Client: The site on this Streptomyces DUF7660 family protein mixes greasy and aromatic side chains with charges of both signs. How does a nanobody cover the former while finding partners for the latter?

Target: MSSPLRADESIAGQEAFVAFLTRLTEDYRQRGEEWESPTLEQFLEALAAWVADAGPSWYERYQGETLPPGGNWTYFAQALMAATLYE

Starting nanobody: QVQLQESGGGLVQAGGSLRLSCTTSGLTFKIKVLSWFRQAPGEEREFVGAIIIAYGFLDYADSVKGRFTISRDNAKNTFYLQMNSLKTEDTAVYYCAAGGFKDYRDPSSVDYWGQGTQVTVSS

Structure prediction before any mutation:
């Protein structure tokens, strides 16, 4: 099964981000029971925790630059995908 | 029960290559990461690299990036550490490991360890 987002993938704009969300939705339909936090509440909690703890370092590691202060489409996609794994 | 078994260790000259294998069994969906760590005498276990299972993401310690490659063969329930351009500093016992996604670079967060395989790089 292909990943909704490659580790070093960049999401350049709105259209690319919507395409990512479609792939993430399909990942949930196919293996949502394997997501670490499959309820909406748990997913939102995991998202917030990852952004607070690991997000900027993860972005820098895979994009090779410091995360912009306002974030970007790429970081938002990374955060959503990481929330499927983060406990 | 999760079981991990390393193989492929040995003696190799500096500049050489070696491939380690880790055969896995009993993995559950709670296992998000398969990884390699190493430990030189008198030192603590050090992260080498990992694969995030669900998405195939690869992560490497800076000291091995560009020289080591992790890959996985799901049909054989085995993941590999291909080590190229070996240095004497790479001499260590190498362990395969399994655990969750949070803090996976930290050995204290690992849920399951293999028994280890010795890699010795001679000058």
């Amino acid at each position: 099964m292909s990943s909704p987002l490659r580790a070093d993938e960049s999401i350049a704009g709105q259209e690319a981000f919507v395409a990512f969300l479609t792939r993430l939705t399909e990942d949930y339909r196919q293996r949502g029971e394997e997501w670490e936090s499959p309820t909406l509440e748990q997913f939102l909690e995991a998202l917030a925790a990852w952004v607070a703890d690991a997000g900027p370092s993860w972005y820098e590691r895979y994009q090779g630059e410091t995360l912009p202060p306002g974030g970007n489409w790429t970081y938002f996609a990374q955060a959503l995908m990481a929330a499927t794994l983060y406990e | 029960q999760v079981q991990l078994q390393e193989s492929g260790g040995g003696l190799v000259q500096a500049g050489g290559s070696l491939r380690l294998s880790c055969t896995t069994s009993g993995l559950t969906f709670k296992i998000k990461v398969l990884s390699w760590f190493r430990q030189a005498p008198g030192e603590e276990r050090e992260f080498v690299g990992a694969i995030i299972i669900a998405y195939g993401f690869l992560d490497y310690a800076d000291s091995v990036k560009g020289r080591f490659t992790i890959s996985r063969d799901n049909a054989k329930n085995t993941f590999y550490l291909q080590m190229n351009s070996l240095k004497t500093e790479d001499t260590a016992v190498y362990y395969c490991a399994a655990g969750g996604f949070k803090d996976y670079r930290d050995p204290s967060s690992v849920d399951y360890w293999g028994q280890g395989t010795q890699v010795t790089v001679s000058s």

Consultant: Initially, its Tyr55, Phe57 and Phe101 cover hydrophobic target residues, while Lys30 and Asp59 form salt bridges. All structures and outcomes here are computed, with no experiment confirming them. Numbering is sequential along each chain, not an antibody scheme, and substitutions are always in the nanobody.

Client: Is histidine in place of Ala54, with leucine in place of Asp111, likely to gain or lose affinity?

Consultant: Likely to gain, so this becomes the working design. Ala54 in CDR2 only grazes the target. Histidine, both a donor and an acceptor, hydrogen-bonds to target Asp27 and Arg31, taking over from binder Tyr55. Position 111 makes no steady contact either way, so histidine is the likelier cause.

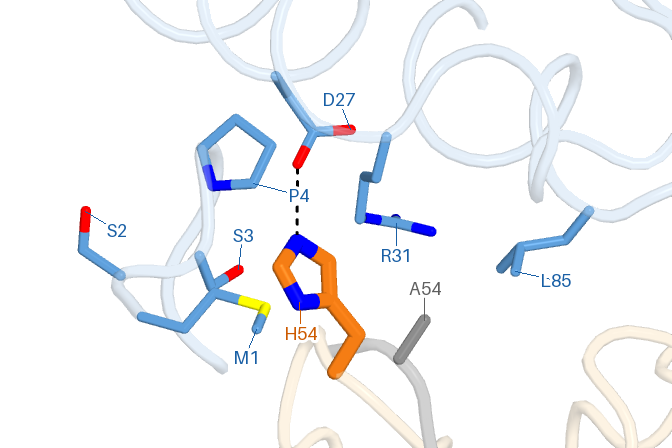
Histidine in place of Ala54 near target Asp27 and Arg31, with old side chains gray, new ones orange and target residues blue. Here and below, any dashes link polar atoms that lie close in one sampled model; only those that persist from model to model count as bonds in the text.

Client: Summarise the consequence of glutamate in place of Tyr55 and tyrosine in place of Phe101.

Consultant: Greatly reduced predicted binding, with no reliable pose. Tyr55 in CDR2 covers target Pro4, Met81 and Leu85, while Phe101 in CDR3 covers target Trp58, Ala82, Leu85 and Tyr86. Both substitutions add polarity to largely nonpolar contacts, so either could be responsible.

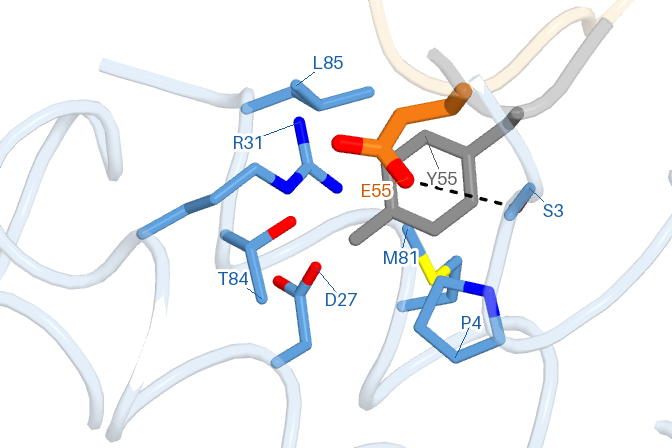
Glutamate in place of Tyr55, near target Pro4, Met81 and Leu85.

Client: Any benefit from leucine in place of Phe101 and histidine in place of Arg105?

Consultant: None. The pair is a large predicted liability, and its placement is uncertain. Histidine should ease the like-charge encounter between Arg105 and target Arg61, but any relief may be outweighed by losing the broad ring at 101.

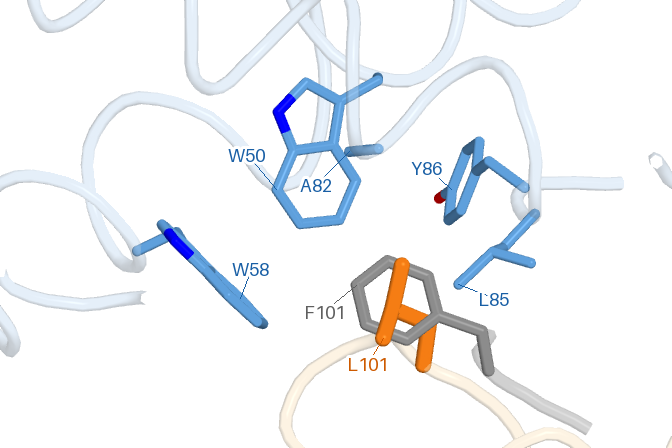
Leucine in place of Phe101, near target Trp58, Leu85 and Tyr86.

Client: Your verdict on asparagine in place of Phe29 and glutamine in place of His54?

Consultant: A hindrance, as modelled. Position 29 in CDR1 loses its packing against target Glu34. Glutamine makes a backbone hydrogen bond with target Arg31 but misses Asp27, which binder Tyr55 picks up again. Either loss could matter.

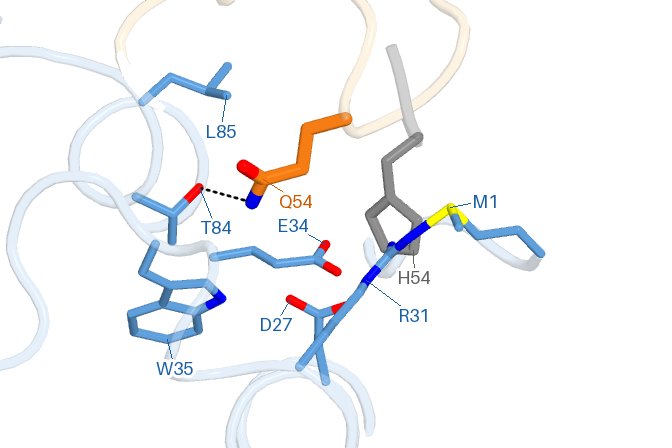
Glutamine in place of His54, near target Asp27 and Arg31.

Client: Briefly: isoleucine in place of Phe57, threonine in place of Leu58, and binding?

Consultant: They improve it, by prediction, and both carry forward. The contacts explain this only partly: isoleucine keeps just target Ala7 and Met81 from phenylalanine's wider footprint, and threonine loses a backbone hydrogen bond to target Tyr62. However, binder Lys32 gains a salt bridge to target Glu36 and His54 settles against target Asp27, so a smaller CDR2 surface may seat its neighbours better.

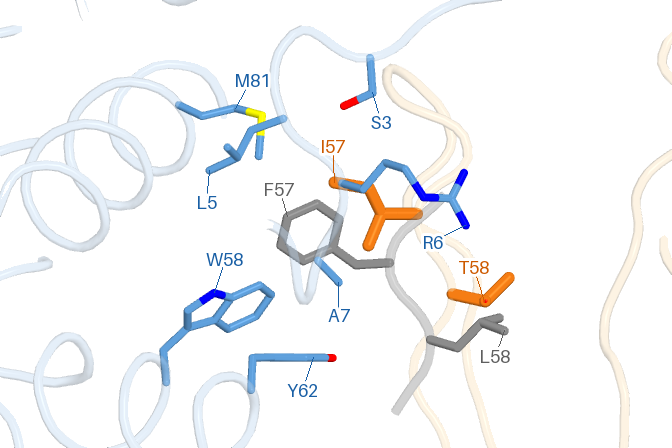
Isoleucine in place of Phe57 and threonine in place of Leu58, near target Ala7, Tyr62 and Met81.

Client: True or false: leucine in place of Phe101, with phenylalanine in place of Tyr104, strengthens binding.

Consultant: False; predicted binding gets weaker. Leucine reaches target Trp50 but leaves Tyr86, as does binder Lys102. Position 104 still rests on target Trp58, suggesting that the lost Tyr86 packing matters more than the missing hydroxyl.

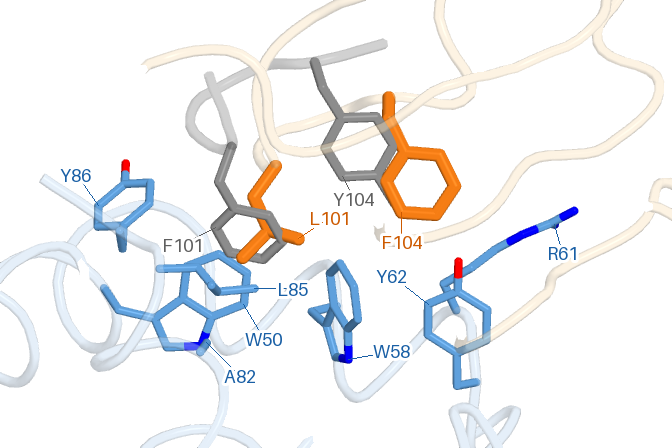
Leucine in place of Phe101 and phenylalanine in place of Tyr104, near target Trp50, Trp58 and Tyr86.

Client: Assess tryptophan in place of Phe101 with glycine in place of Tyr104.

Consultant: Likely to lose affinity. Tryptophan keeps phenylalanine's partners and adds a backbone hydrogen bond to target Glu87, but glycine gives up target Trp58. Binder Ile52 and Lys102 also lose packing, so the larger ring may displace its neighbours.

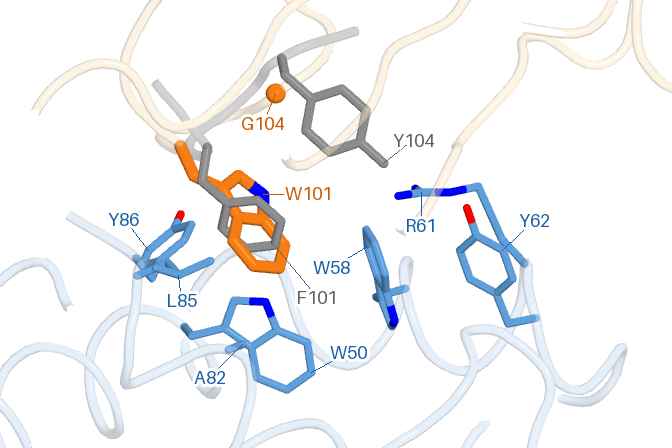
Tryptophan in place of Phe101 and glycine in place of Tyr104, near target Trp58 and Tyr86.

Client: What follows from aspartate in place of Tyr55 and leucine in place of Tyr104?

Consultant: Sharply reduced predicted binding, without a dependable pose. A short carboxylate is presumably a poor cover for target Met81 and Leu85, and the ring against target Trp58 disappears too.

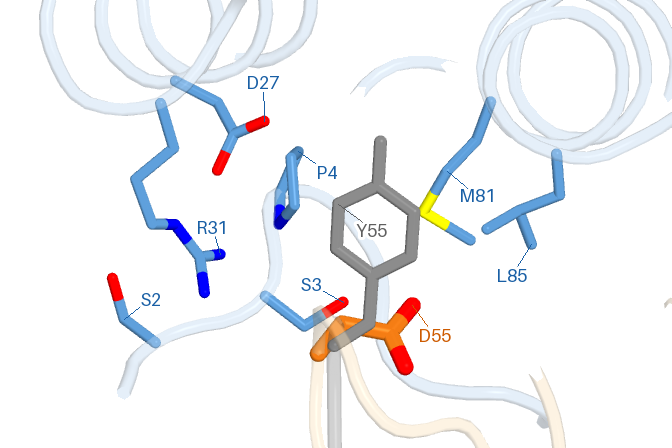
Aspartate in place of Tyr55, overlaid on the earlier design's pose, near target Pro4, Met81 and Leu85.

Client: Is anything gained by arginine in place of Lys102 and glycine in place of Arg105?

Consultant: No predicted benefit, no harm, and the working design stays. Arginine keeps the packing on target Tyr86, hydrogen-bonds to it and forms a salt bridge with target Asp53. Glycine removes both the repulsion and the packing at target Arg61. These effects may cancel, or simply be small.

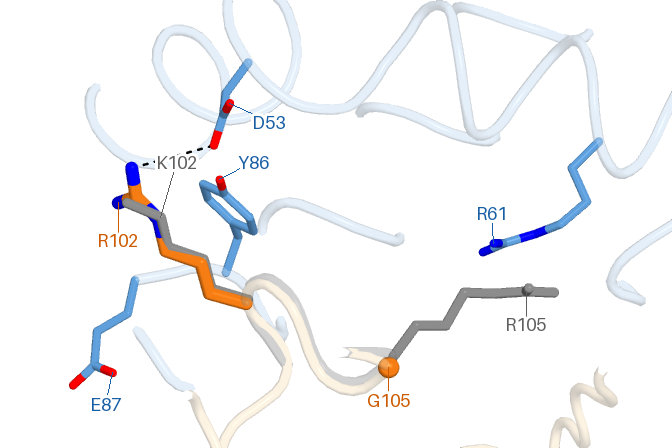
Arginine in place of Lys102 and glycine in place of Arg105, near target Asp53, Arg61 and Tyr86.

Client: Alanine in place of Tyr55 and serine in place of Thr58: help, hindrance or neither?

Consultant: A major hindrance in the prediction, which finds no convincing pose. Thr58 hardly meets the target, so suspicion falls on removing the tyrosine ring. Alanine adds no charge, suggesting that lost coverage is damaging in itself.

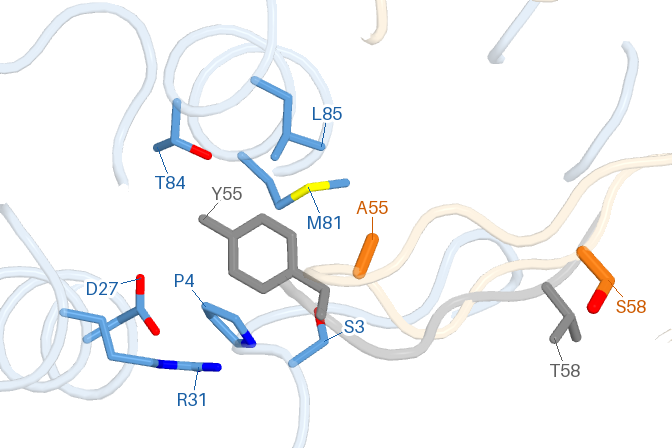
Alanine in place of Tyr55 near target Met81 and Leu85, in the variant that also has serine in place of Thr58.

Client: In short, what do phenylalanine in place of Tyr55 and glutamate in place of Asp59 do to binding?

Consultant: They are predicted to impair it. Phenylalanine preserves the packing but cannot hydrogen-bond to target Thr84 as tyrosine does. Glutamate keeps aspartate's contacts with target Arg61 and Tyr62. That points to the hydroxyl, though the longer acid could also carry a cost.

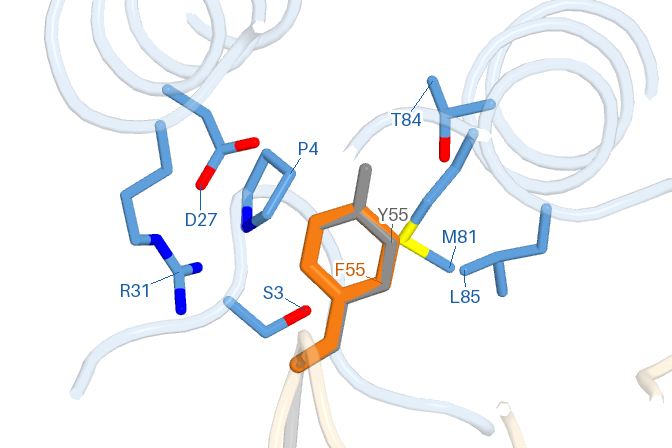
Phenylalanine in place of Tyr55, near target Met81, Thr84 and Leu85.

Client: True or false: tyrosine in place of Ile52, with isoleucine in place of Tyr104, tightens binding.

Consultant: False; modelled binding is far weaker and the pose unresolved. Ile52 in CDR2 sits against target Leu85, where tyrosine may be too bulky, while position 104 loses its aromatic face against target Trp58.

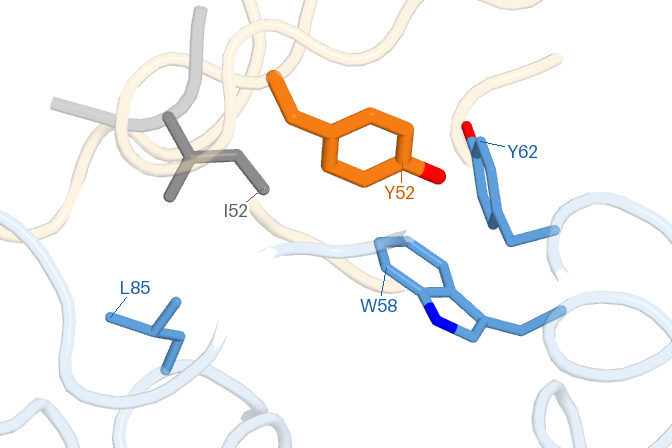
Tyrosine in place of Ile52, near target Trp58, Tyr62 and Leu85.

Client: Should affinity rise or fall with phenylalanine in place of His54 and tryptophan in place of Asp59?

Consultant: It is expected to fall steeply, and no trustworthy pose emerges. His54 now hydrogen-bonds to target Asp27, Arg31 and Glu34, which a phenyl ring cannot do. Tryptophan also forfeits the salt bridge to target Arg61.

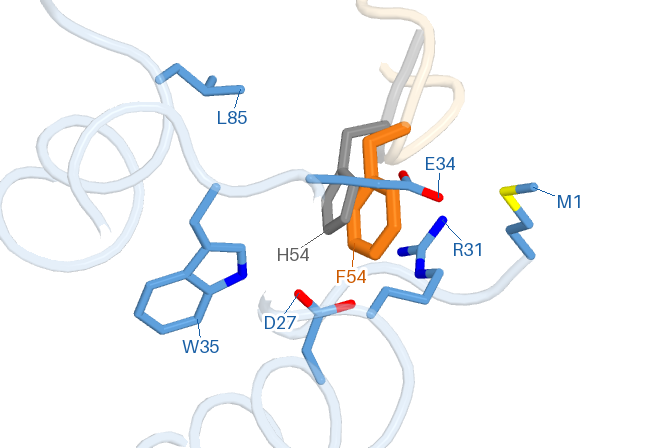
Phenylalanine in place of His54, overlaid on the earlier design's pose, near target Asp27, Arg31 and Glu34.

Client: Sum up arginine in place of His54 with phenylalanine in place of Ile57.

Consultant: Much reduced predicted binding. Arginine forms salt bridges with target Asp27 and Glu34 but brings its charge close to target Arg31, a probable penalty. Phenylalanine regains its wider footprint, while binder Asp59 loses target Tyr62. Extra contacts need not mean a better fit.

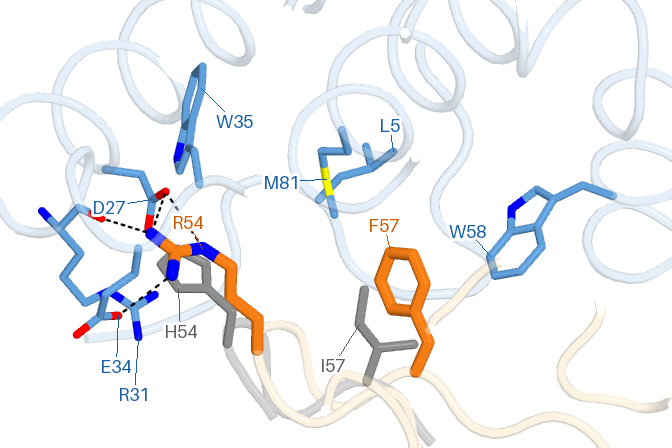
Arginine in place of His54 and phenylalanine in place of Ile57, near target Asp27, Arg31, Glu34 and Met81.

Client: Any advantage in phenylalanine in place of Asp59 and methionine in place of Phe101?

Consultant: None; it is a severe predicted liability, with the placement in doubt. Target Arg61 loses its acidic partner, and flexible methionine may fill the space by target Trp58 and Tyr86 less well than a rigid ring.

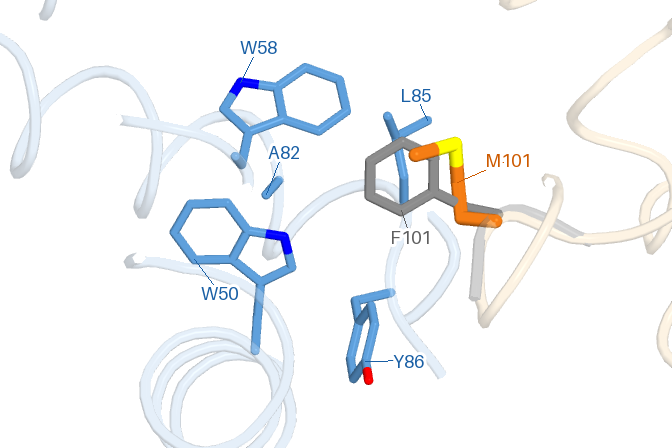
Methionine in place of Phe101, overlaid on the earlier design's pose, near target Trp58, Leu85 and Tyr86.

Client: How do you judge glutamine in place of Ile52 and arginine in place of Tyr55?

Consultant: A serious hindrance, as computed, with no settled pose. Both original residues touch target Leu85, and polar replacements probably suit that greasy surface poorly.

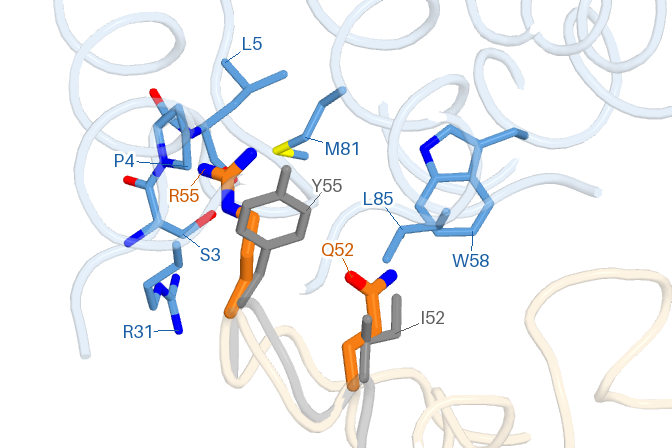
Glutamine in place of Ile52 and arginine in place of Tyr55, overlaid on the earlier design's pose, near target Met81 and Leu85.

Client: Briefly, asparagine in place of Lys32 and leucine in place of His54?

Consultant: They greatly impair predicted binding. Asparagine, in CDR1, loses lysine's salt bridge to target Glu36 and its hydrogen bond to the target's Glu34 backbone. Leucine packs in histidine's place but makes no side-chain hydrogen bonds, probably leaving the target's charges poorly satisfied.

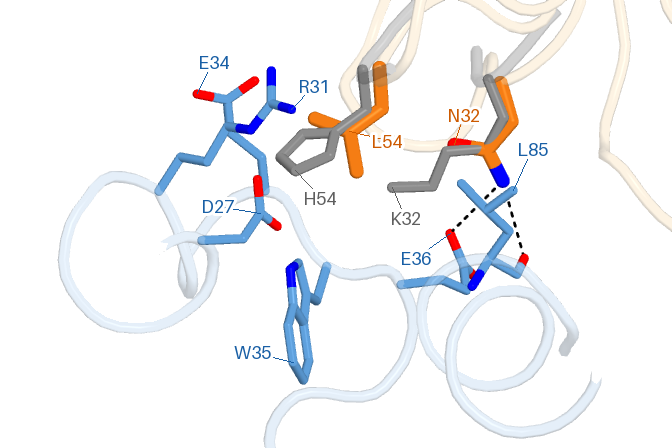
Asparagine in place of Lys32 and leucine in place of His54, near target Asp27, Glu34 and Glu36.

Client: True or false: tryptophan in place of both His54 and Phe101 strengthens binding.

Consultant: False; predicted binding is far weaker, with no credible pose. Tryptophan at 101 keeps a pose in the earlier variant, so position 54 is the stronger suspect. An indole there is bulkier than histidine and lacks its acceptor nitrogen.

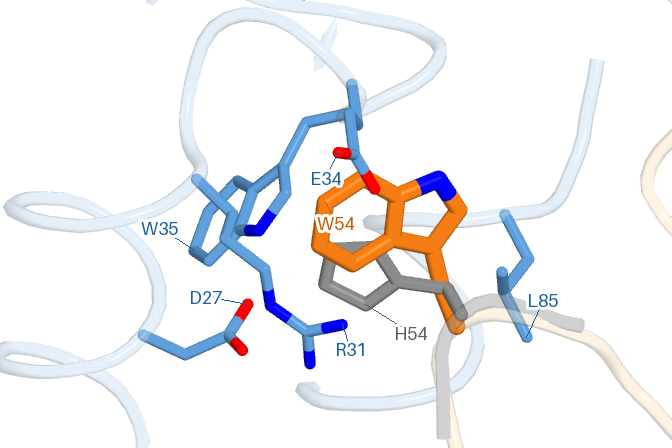
Tryptophan in place of His54, overlaid on the earlier design's pose, near target Asp27, Arg31 and Glu34.

Client: Assess leucine in place of Thr58 with arginine in place of Gly100.

Consultant: Likely to gain affinity, and both are kept. Gly100 in CDR3 has no steady contact, whereas arginine forms salt bridges with target Glu36 and Glu87. Leucine restores the backbone hydrogen bond to target Tyr62, although binder Asp59 loses that residue. The new charge pairing is a plausible cause, but it is not isolated.

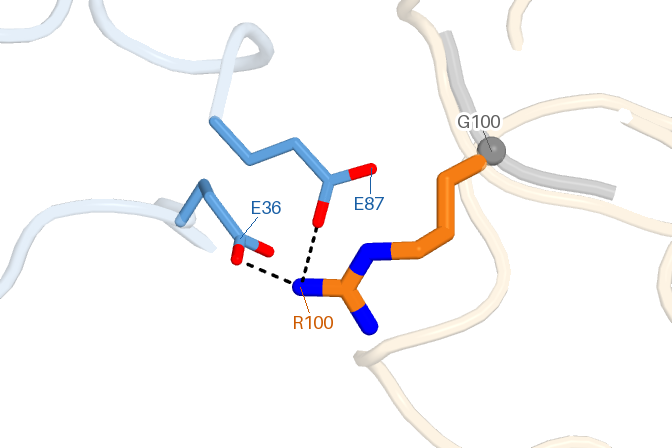
Arginine in place of Gly100, near target Glu36 and Glu87.

Client: Which design comes out best overall?

Consultant: That one, with a confidently modelled interface and far better predicted binding than the start. It carries His54, Ile57, Arg100 and Leu111, with Leu58 restored.

Final nanobody: QVQLQESGGGLVQAGGSLRLSCTTSGLTFKIKVLSWFRQAPGEEREFVGAIIIHYGILDYADSVKGRFTISRDNAKNTFYLQMNSLKTEDTAVYYCAAGRFKDYRDPSSVLYWGQGTQVTVSS

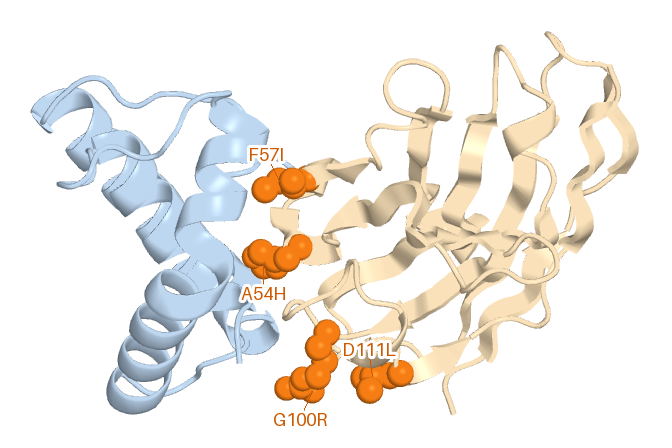
The whole final complex, target pale blue and binder pale orange, with side chains that differ from the start as orange spheres.

Client: So what does this target want?

Consultant: The predictions favor aromatic cover for its hydrophobic surface: binder Tyr55 on target Met81 and Leu85, with its hydroxyl reaching Thr84, binder Phe101 among target Trp58, Leu85 and Tyr86, and binder Tyr104 on target Trp58. Isoleucines at 52 and 57 complete that packing.

For the charged residues, they favor binder His54 among target Asp27, Arg31 and Glu34, binder Lys32 and Arg100 facing target Glu36 and Glu87, and binder Asp59 against target Arg61. Positions 102 and 105 look more tolerant.

They disfavor charged or tiny side chains at 55, hydrophobic or positive ones at 54, and losing the acid at 59 or the rings at 101 and 104. Since the substitutions come in pairs, each single-position preference remains an inference.